# Nanobody substitutions against a bacterial cupin domain

The nanobody covers a patch of β-strands and adjoining loops on a bacterial cupin type-2 domain-containing protein, where acidic, basic and hydrophobic side chains lie close together. All structures and binding changes here come from computational modelling, not measurement.

Target sequence: MSETQRRPARRVVTGHDAQGKSIVLSDGTPPNIRDKGTLVDFIEIWNTPTVPAIITASEPEPTDGELITPPPMGGTKIRFNDFFPGHIDRLPPRADGRHKMMHRTKSIDYGIVLEGEIWMILDDSEVLLTPGTVVIQRGTDHAWENRSDKVCRMAFILISGEFSSELRETLPQHLEIRTGAVTN

Starting nanobody: QVQLQESGGGLVQAGGSLRLSCTASGRTASGAPMGWFRQAPGKDREFVAAITYSGYRKDNAGSVKGRFTISRDNAKNTVYLQMNSLKPEDTAVYYCAAQRSGRFKDLESYEYWGQGTQVTVSS

Predicted starting complex, target first:
């Protein structure tokens, strides 16, 4: 099955030597992949604790530590997610009638479909996303549902943000920001 | 690519019931939100009901709330509209529709349509 033979992501990280010349620090599989039993894999690519980023010649692996869905507060994150067919079936229905994967983060996210297809679910609409589609997720409540028979890989670039005072007063308060895998 | 076929229309007395069916075929039909719309003589086509793939959300127009129930059987690629307590005002051609993007109630977001089935409610 093509999903079982799918290649991991390749990450190339650059840096500087002692004379400030550009070098490759690493080239290989991202070290922090969460792929156990959830049918939604998180492939942590990179993050920065701040914007503007502090650029050093090299740094310890920034993706070590607890896997969290949002970017660091005040910073950024880039991640791939692999959504396998059937991933949504693992969760019970919600009592409030919203989609069982509905959530938000305090961020502007750039979502790019790299392979396969997926449905983005909003409160009053759904959108089928196909390879090459770019989504601008502006802190909205949403869910992802792969309804196909093939894996969907999305890239996400998440930029920490804050809701305006006006918007905060209208947002539903019962949805919590997730700190781990969306499906578990 | 998506083909939709309605069935189950007909003539019924006020207060009666009908069940419409819509069978879908083609690529992406099984995952799409589906809706029912209707068009009475001399009027614009209007939203009746919509249902998401899993059924986690169902929407009804205010004029049919409590009387019409939308449901779907994904194994059969079929969407149903159970119409109870029918009124002469429900007389229309009923259309099944599917969308790949947009708001569930917006007629303009539906890109696939069936040919329609006539429902006539006599007073």
């Amino acid at each position: 099955m093509s999903e079982t033979q799918r290649r991991p992501a390749r990450r190339v990280v650059t840096g500087h030597d002692a004379q400030g010349k550009s070098i490759v620090l690493s080239d290989g599989t991202p070290p922090n992949i969460r792929d156990k039993g959830t049918l939604v894999d998180f492939i942590e690519i990179w993050n920065t604790p701040t914007v503007p980023a502090i650029i050093t010649a090299s740094e310890p692996e920034p993706t070590d530590g607890e896997l969290i869905t949002p970017p660091p507060m005040g910073g950024t994150k880039i991640r791939f997610n692999d959504f396998f067919p059937g991933h949504i079936d693992r969760l019970p229905p919600r009592a409030d009638g919203r989609h069982k994967m509905m959530h938000r983060t305090k961020s502007i996210d750039y979502g790019i479909v790299l392979e396969g297809e997926i449905w983005m679910i909003l409160d009053d609409s759904e959108v089928l996303l196909t390879p090459g589609t770019v989504v601008i997720q502006r802190g909205t409540d949403h869910a992802w549902e792969n309804r196909s028979d093939k894996v969907c890989r999305m890239a996400f670039i998440l930029i920490s943000g804050e809701f305006s005072s006006e918007l905060r007063e209208t947002l539903p308060q019962h949805l919590e920001i997730r700190t781990g895998a969306v499906t578990n | 690519q998506v083909q939709l076929q309605e069935s189950g229309g007909g003539l019924v007395q006020a207060g009666g019931s009908l069940r419409l069916s819509c069978t879908a075929s083609g690529r992406t039909a099984s995952g799409a939100p589906m809706g029912w719309f209707r068009q009475a003589p001399g009027k614009d086509r209007e939203f009746v009901a919509a249902i998401t793939y899993s059924g986690y959300r169902k929407d009804n127009a205010g004029s049919v709330k409590g009387r019409f129930t939308i449901s779907r059987d994904n194994a059969k690629n079929t969407v149903y509209l159970q119409m109870n307590s029918l009124k002469p005002e429900d007389t229309a051609v009923y259309y099944c529709a599917a969308q790949r993007s947009g708001r569930f109630k917006d007629l303009e977001s539906y890109e696939y349509w069936g040919q329609g089935t006539q429902v006539t409610v006599s007073s």

Residues are numbered sequentially along each chain, without an antibody numbering scheme. Every substitution is in the binder, and each mutant is compared with the parent sequence, the best design so far.

## 1. Positions 102 and 104

Alanine goes in place of Gly102 and leucine in place of Phe104. These CDR3 residues make backbone hydrogen bonds to target Glu126 and Asp124 respectively, and the ring lies along that stretch. If both are applied, predicted binding falls sharply. No reliable pose emerges, possibly because the backbone pairing is disturbed.

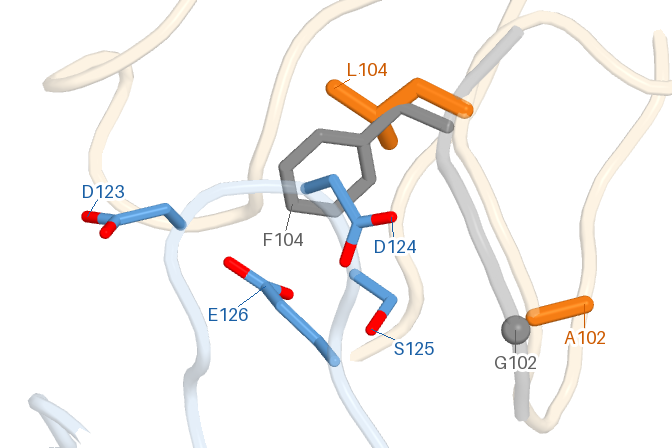
Alanine at 102 and leucine at 104 near target Asp124 to Glu126, with old side chains gray, new ones orange and target residues blue. Each close-up shows one of several predicted models, with close polar atoms joined by dashes; the discussion ignores those that don't recur across predictions.

## 2. Positions 33 and 103

Leucine replaces Pro33, which rests on target Trp119 and Glu126, and proline replaces Arg103, which forms a salt bridge with target Asp124. The predicted outcome is a large loss of binding. The model cannot place the binder confidently. Proline removes the charge and constrains the backbone, though either substitution could be responsible.

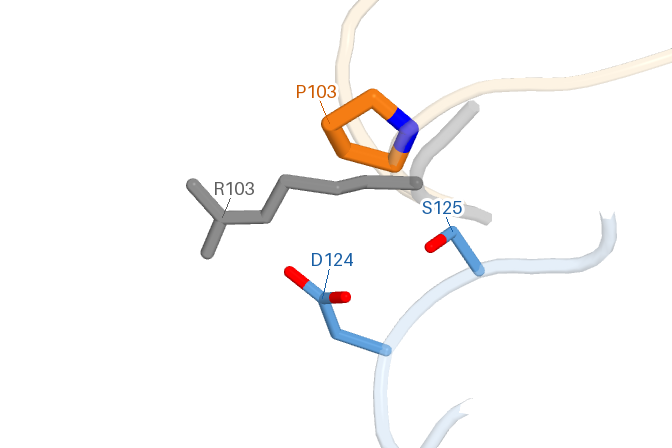
Proline in place of Arg103, near target Asp124 and Ser125.

## 3. Positions 31 and 100

Threonine goes in place of Gly31, whose backbone bonds to target Arg147, and tyrosine in place of Arg100, which touches target Leu128 and pairs with its backbone. In the model, this mutant appears to outbind the parent sequence, and it is carried forward.

Both backbone bonds persist. Thr31 adds packing on Arg147, Tyr100 reaches target Trp119, and binder Arg27 gains a salt bridge to target Asp149. Any of these additions may help.

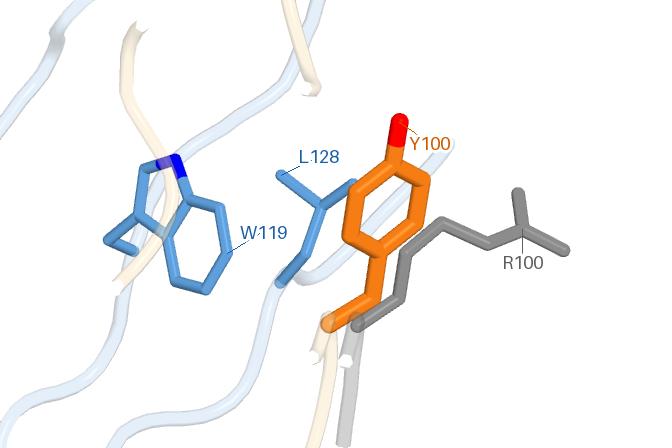
Tyrosine in place of Arg100, beside target Trp119 and Leu128.

## 4. Positions 101 and 103

Threonine replaces Ser101, which grazes target Glu126 and Val127, and glycine replaces Arg103, the partner of target Asp124. With both in place, predicted binding is much weaker than for the parent sequence. The pose is uncertain, and either the missing salt bridge or the branched side chain at 101 could explain it.

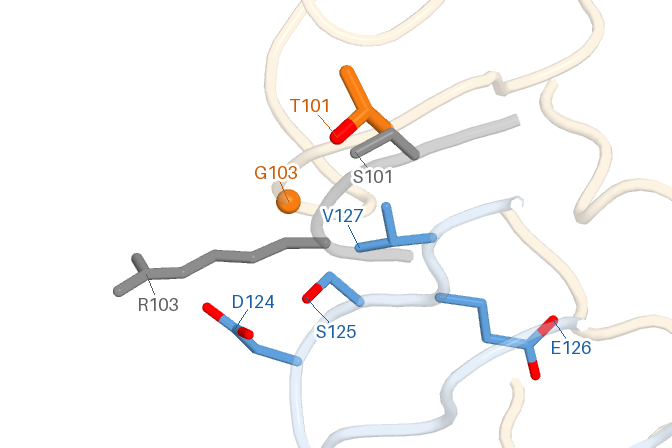
Threonine at 101 and glycine at 103, along target Asp124 to Val127.

## 5. Positions 31 and 102

Aspartate goes in place of Thr31, which lies against target Arg147, and tyrosine in place of Gly102, which pairs with target Glu126. In simulations, this mutant binds far less favorably than the parent sequence. It finds no dependable pose, perhaps because a ring cannot fit where the backbones meet.

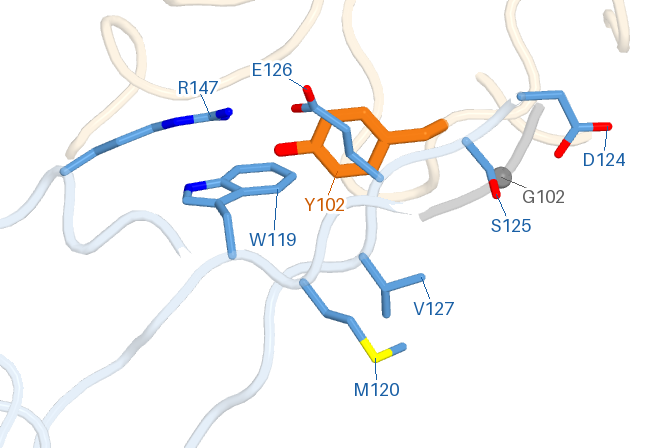
Tyrosine in place of Gly102, laid onto the earlier design's pose near target Trp119 and Glu126.

## 6. Positions 32 and 100

Threonine replaces Ala32, which sits on target Trp119, and alanine replaces Tyr100, which touches that ring and target Leu128. The mutant is predicted to be a much worse binder than the parent sequence. Its placement is unresolved. Crowding at 32 and lost packing at 100 are both plausible causes.

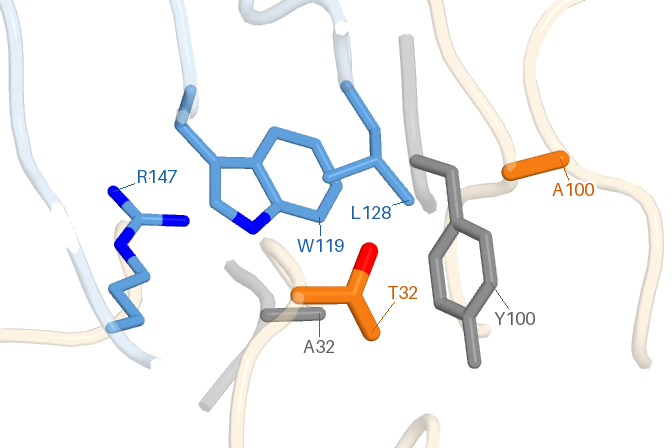
Threonine at 32 and alanine at 100, near target Trp119 and Leu128.

## 7. Position 99

Leucine goes in place of Gln99, which only brushes target Trp119. If this substitution is applied, predicted binding goes up, and the mutant becomes the parent sequence.

Leu99 packs on target Glu126, and binder Arg57 gains contact with target Asp124, although the Arg27 salt bridge and Tyr100's contact with Trp119 disappear. Leucine probably fits the nonpolar stem of the glutamate better than a polar amide does.

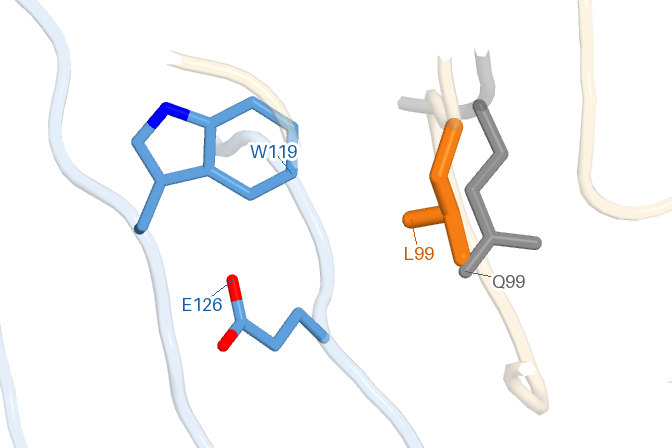
Leucine in place of Gln99, beside target Trp119 and Glu126.

## 8. Positions 53 and 102

Phenylalanine replaces CDR2's Tyr53, which packs on target Ile88 and Arg147, and alanine replaces Gly102, the backbone partner of target Glu126. The computed outcome is a steep loss of binding, with no trustworthy pose. Alanine at 102 also features in mutant 1, which casts suspicion on it without clearing the missing hydroxyl at 53.

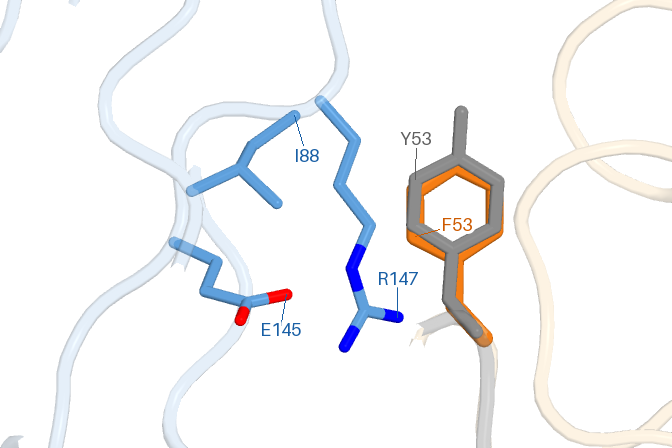
Phenylalanine in place of Tyr53, near target Ile88 and Arg147.

## 9. Positions 99 and 100

Asparagine goes in place of Leu99, which packs on target Glu126, and aspartate in place of Tyr100, which lies on target Leu128. In the model, the mutant appears to underperform the parent sequence badly.

Asp100 keeps the backbone bond but loses the packing, while Asn99 makes only glancing contacts. Short polar side chains probably cover this surface poorly, and another negative charge may be unwelcome near the acidic patch.

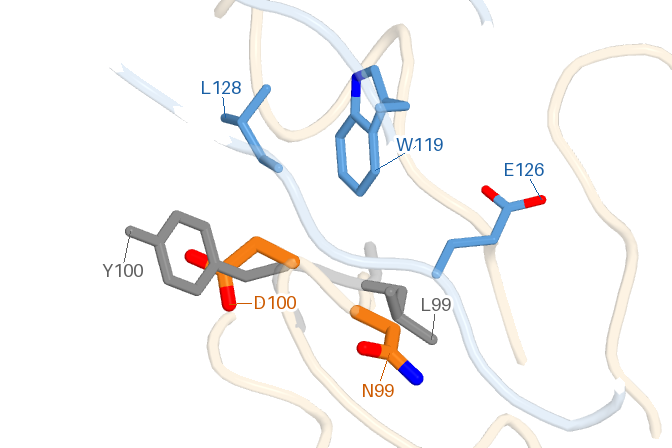
Asparagine at 99 and aspartate at 100, near target Trp119, Glu126 and Leu128.

## 10. Position 101

Isoleucine replaces Ser101, which lightly touches target Glu126 and Val127. With it in place, predicted binding is far weaker than for the parent sequence, and no convincing pose remains. This lone substitution shows that a light contact can be a sensitive position. A bulky, branched side chain may disturb the backbone pairing on either side.

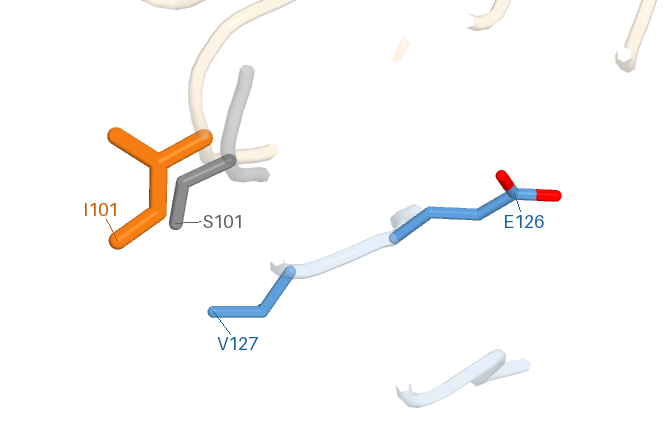
Isoleucine in place of Ser101, beside target Glu126 and Val127.

## 11. Positions 56 and 103

Glycine goes in place of Tyr56, which packs on target His99 and Ile121 and hydrogen-bonds to Glu126. Threonine goes in place of Arg103, the partner of target Asp124. In simulations, the mutant binds much less favorably than the parent sequence and has no settled pose. Losing the salt bridge is a likely contributor, but it is not tested alone.

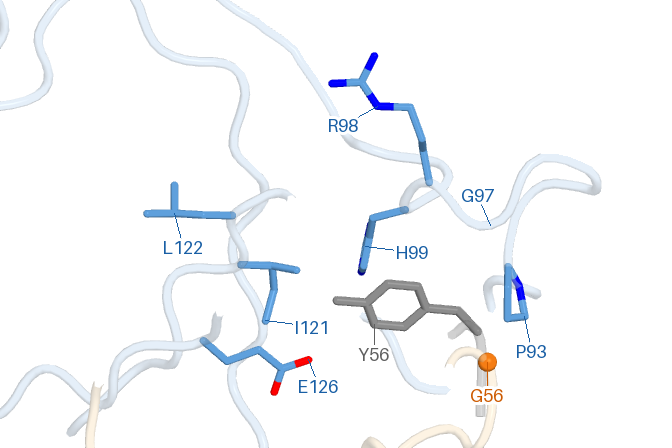
Glycine in place of Tyr56, near target His99, Ile121 and Glu126.

## 12. Position 31

Glycine returns in place of Thr31, which packs on target Arg147 and bonds to it through the backbone. The mutant is predicted to be about as good a binder as the parent sequence, which keeps threonine.

The packing goes but the hydrogen bond stays, so the side chain seems to add little. This hints that Tyr100 mattered more in mutant 3.

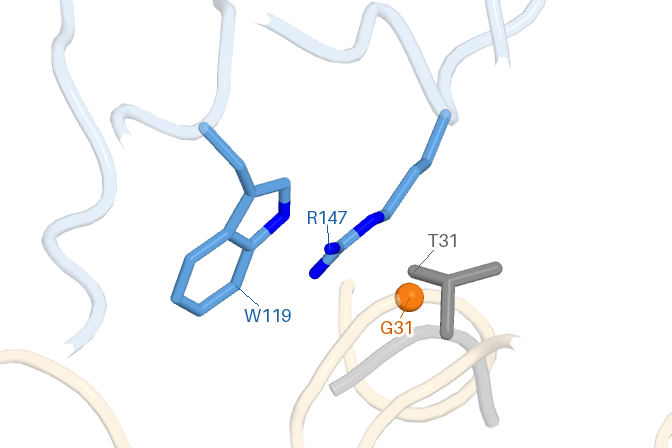
Glycine in place of Thr31, near target Trp119 and Arg147.

## 13. Positions 27 and 104

Lysine replaces Arg27, now just skimming target Asp149, and aspartate replaces Phe104, which covers target Asp124 to Glu126. If both are applied, predicted binding drops steeply.

Lys27 packs on target Ser148, while Asp104 loses the backbone bond and nearly all contact. Removing the ring and placing a carboxylate near two others is the likelier cause.

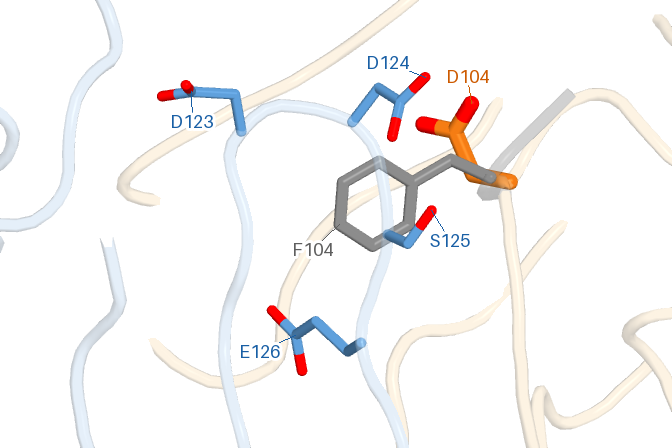
Aspartate in place of Phe104, near target Asp124 to Glu126.

## 14. Positions 53 and 99

Glutamate goes in place of Tyr53, which rests on target Ile88 and Arg147, and valine in place of Leu99, which rests on target Glu126. The predicted outcome is a large loss of binding, without a credible pose. Both substitutions shrink a packing side chain, and a possible charge pair with Arg147 seems not to compensate.

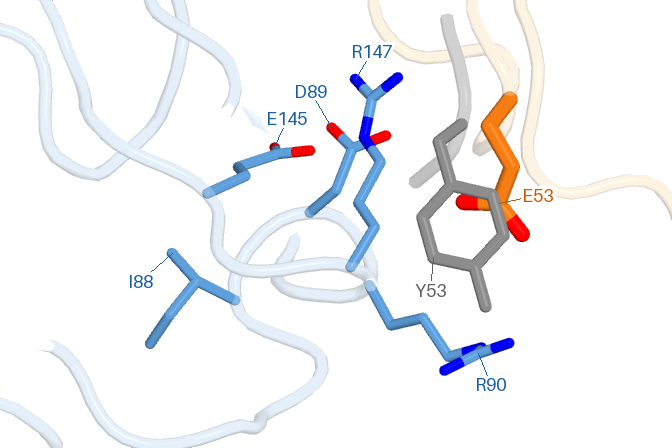
Glutamate in place of Tyr53, near target Ile88, Glu145 and Arg147.

## 15. Position 56

Serine replaces Tyr56, which contacts target His99, Ile121 and Glu126. In the model, the mutant appears roughly to match the parent sequence, which stays unchanged.

Ser56 makes no lasting contact with the target, so the ring seems dispensable. That shifts suspicion in mutant 11 toward the loss of Arg103, though glycine could also loosen CDR2.

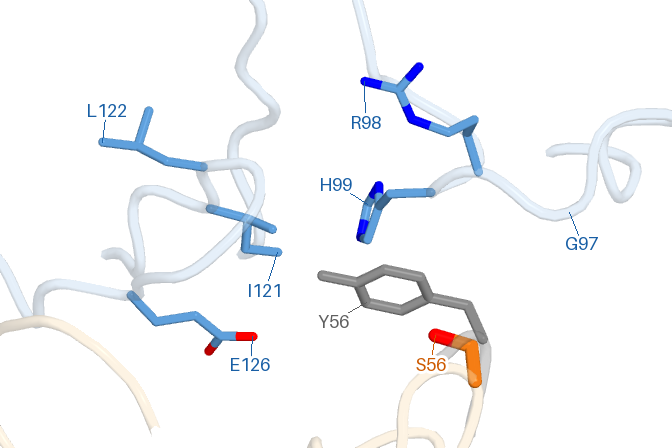
Serine in place of Tyr56, near target His99, Ile121 and Glu126.

## 16. Positions 100 and 104

Lysine goes in place of Tyr100, which lies on target Leu128, and tyrosine in place of Phe104, which covers target Asp124 to Glu126. With both in place, predicted binding is stronger than for the parent sequence, and both are carried forward.

Tyr104 keeps the old contacts and gains a hydrogen bond to Glu126, while binder Tyr56 loses its own and meets target Arg98. Lys100 retains only the backbone bond, and binder Arg27 regains its salt bridge to target Asp149. The new hydroxyl and the added positive charge may both suit this acidic surface, but their effects are not separated.

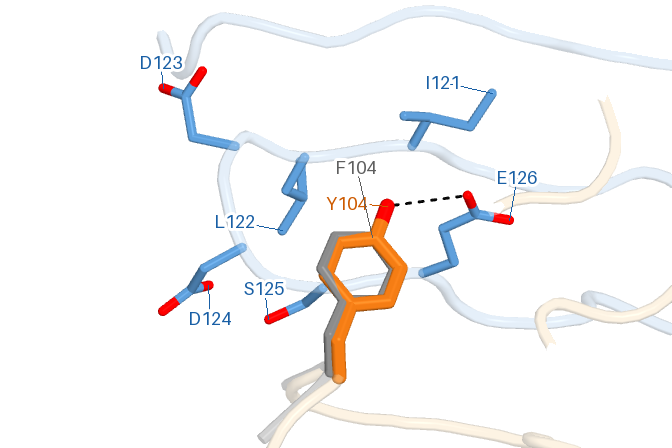
Tyrosine in place of Phe104, beside target Asp124 to Glu126.

## 17. Positions 33 and 56

Glutamate replaces Pro33, which packs on target Trp119 and Glu126, and isoleucine replaces Tyr56, which touches target Arg98 and His99. In simulations, this mutant binds far less favorably than the parent sequence, and no firm pose emerges. Since position 56 tolerates serine, a new negative charge beside Glu126 is the stronger suspect, though isoleucine is not tested alone.

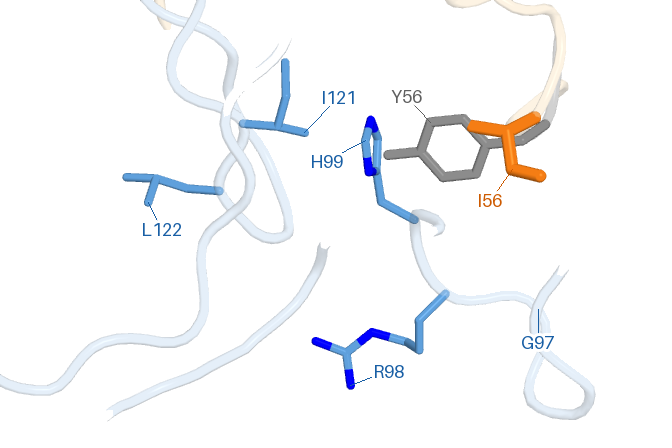
Isoleucine in place of Tyr56, near target Arg98 and His99.

## What the target wants from a binder

The best design is mutant 16, which carries Thr31, Leu99, Lys100 and Tyr104. It has a confidently modelled interface and is predicted to bind far better than the starting nanobody.

Final sequence: QVQLQESGGGLVQAGGSLRLSCTASGRTASTAPMGWFRQAPGKDREFVAAITYSGYRKDNAGSVKGRFTISRDNAKNTVYLQMNSLKPEDTAVYYCAALKSGRYKDLESYEYWGQGTQVTVSS

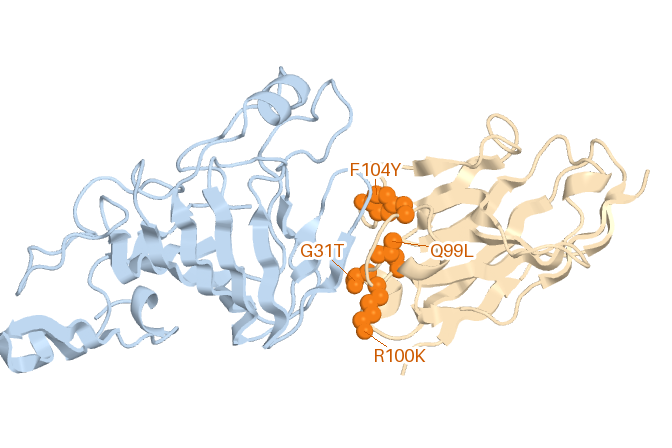
The final complex, with the target pale blue, the binder pale orange and side chains that differ from the start as orange spheres.

The predictions favor a CDR3 whose backbone pairs with target Leu128, Glu126 and Asp124 through binder positions 100, 102 and 104. They favor leucine at 99, a long or aromatic side chain at 100, serine at 101, glycine at 102, arginine at 103 for Asp124, and an aromatic ring at 104, with tyrosine able to bond to Glu126.

Around this core, the best design keeps Ala32 and Pro33 against target Trp119 and Tyr53 against target Arg147. Positions 31 and 56 are more forgiving, accepting glycine and serine respectively.

The predictions argue against bulk at 101 or 102, removing Arg103, and adding acidic residues at the interface. Of these, only isoleucine at 101 is tested alone, so the other warnings rest on paired substitutions.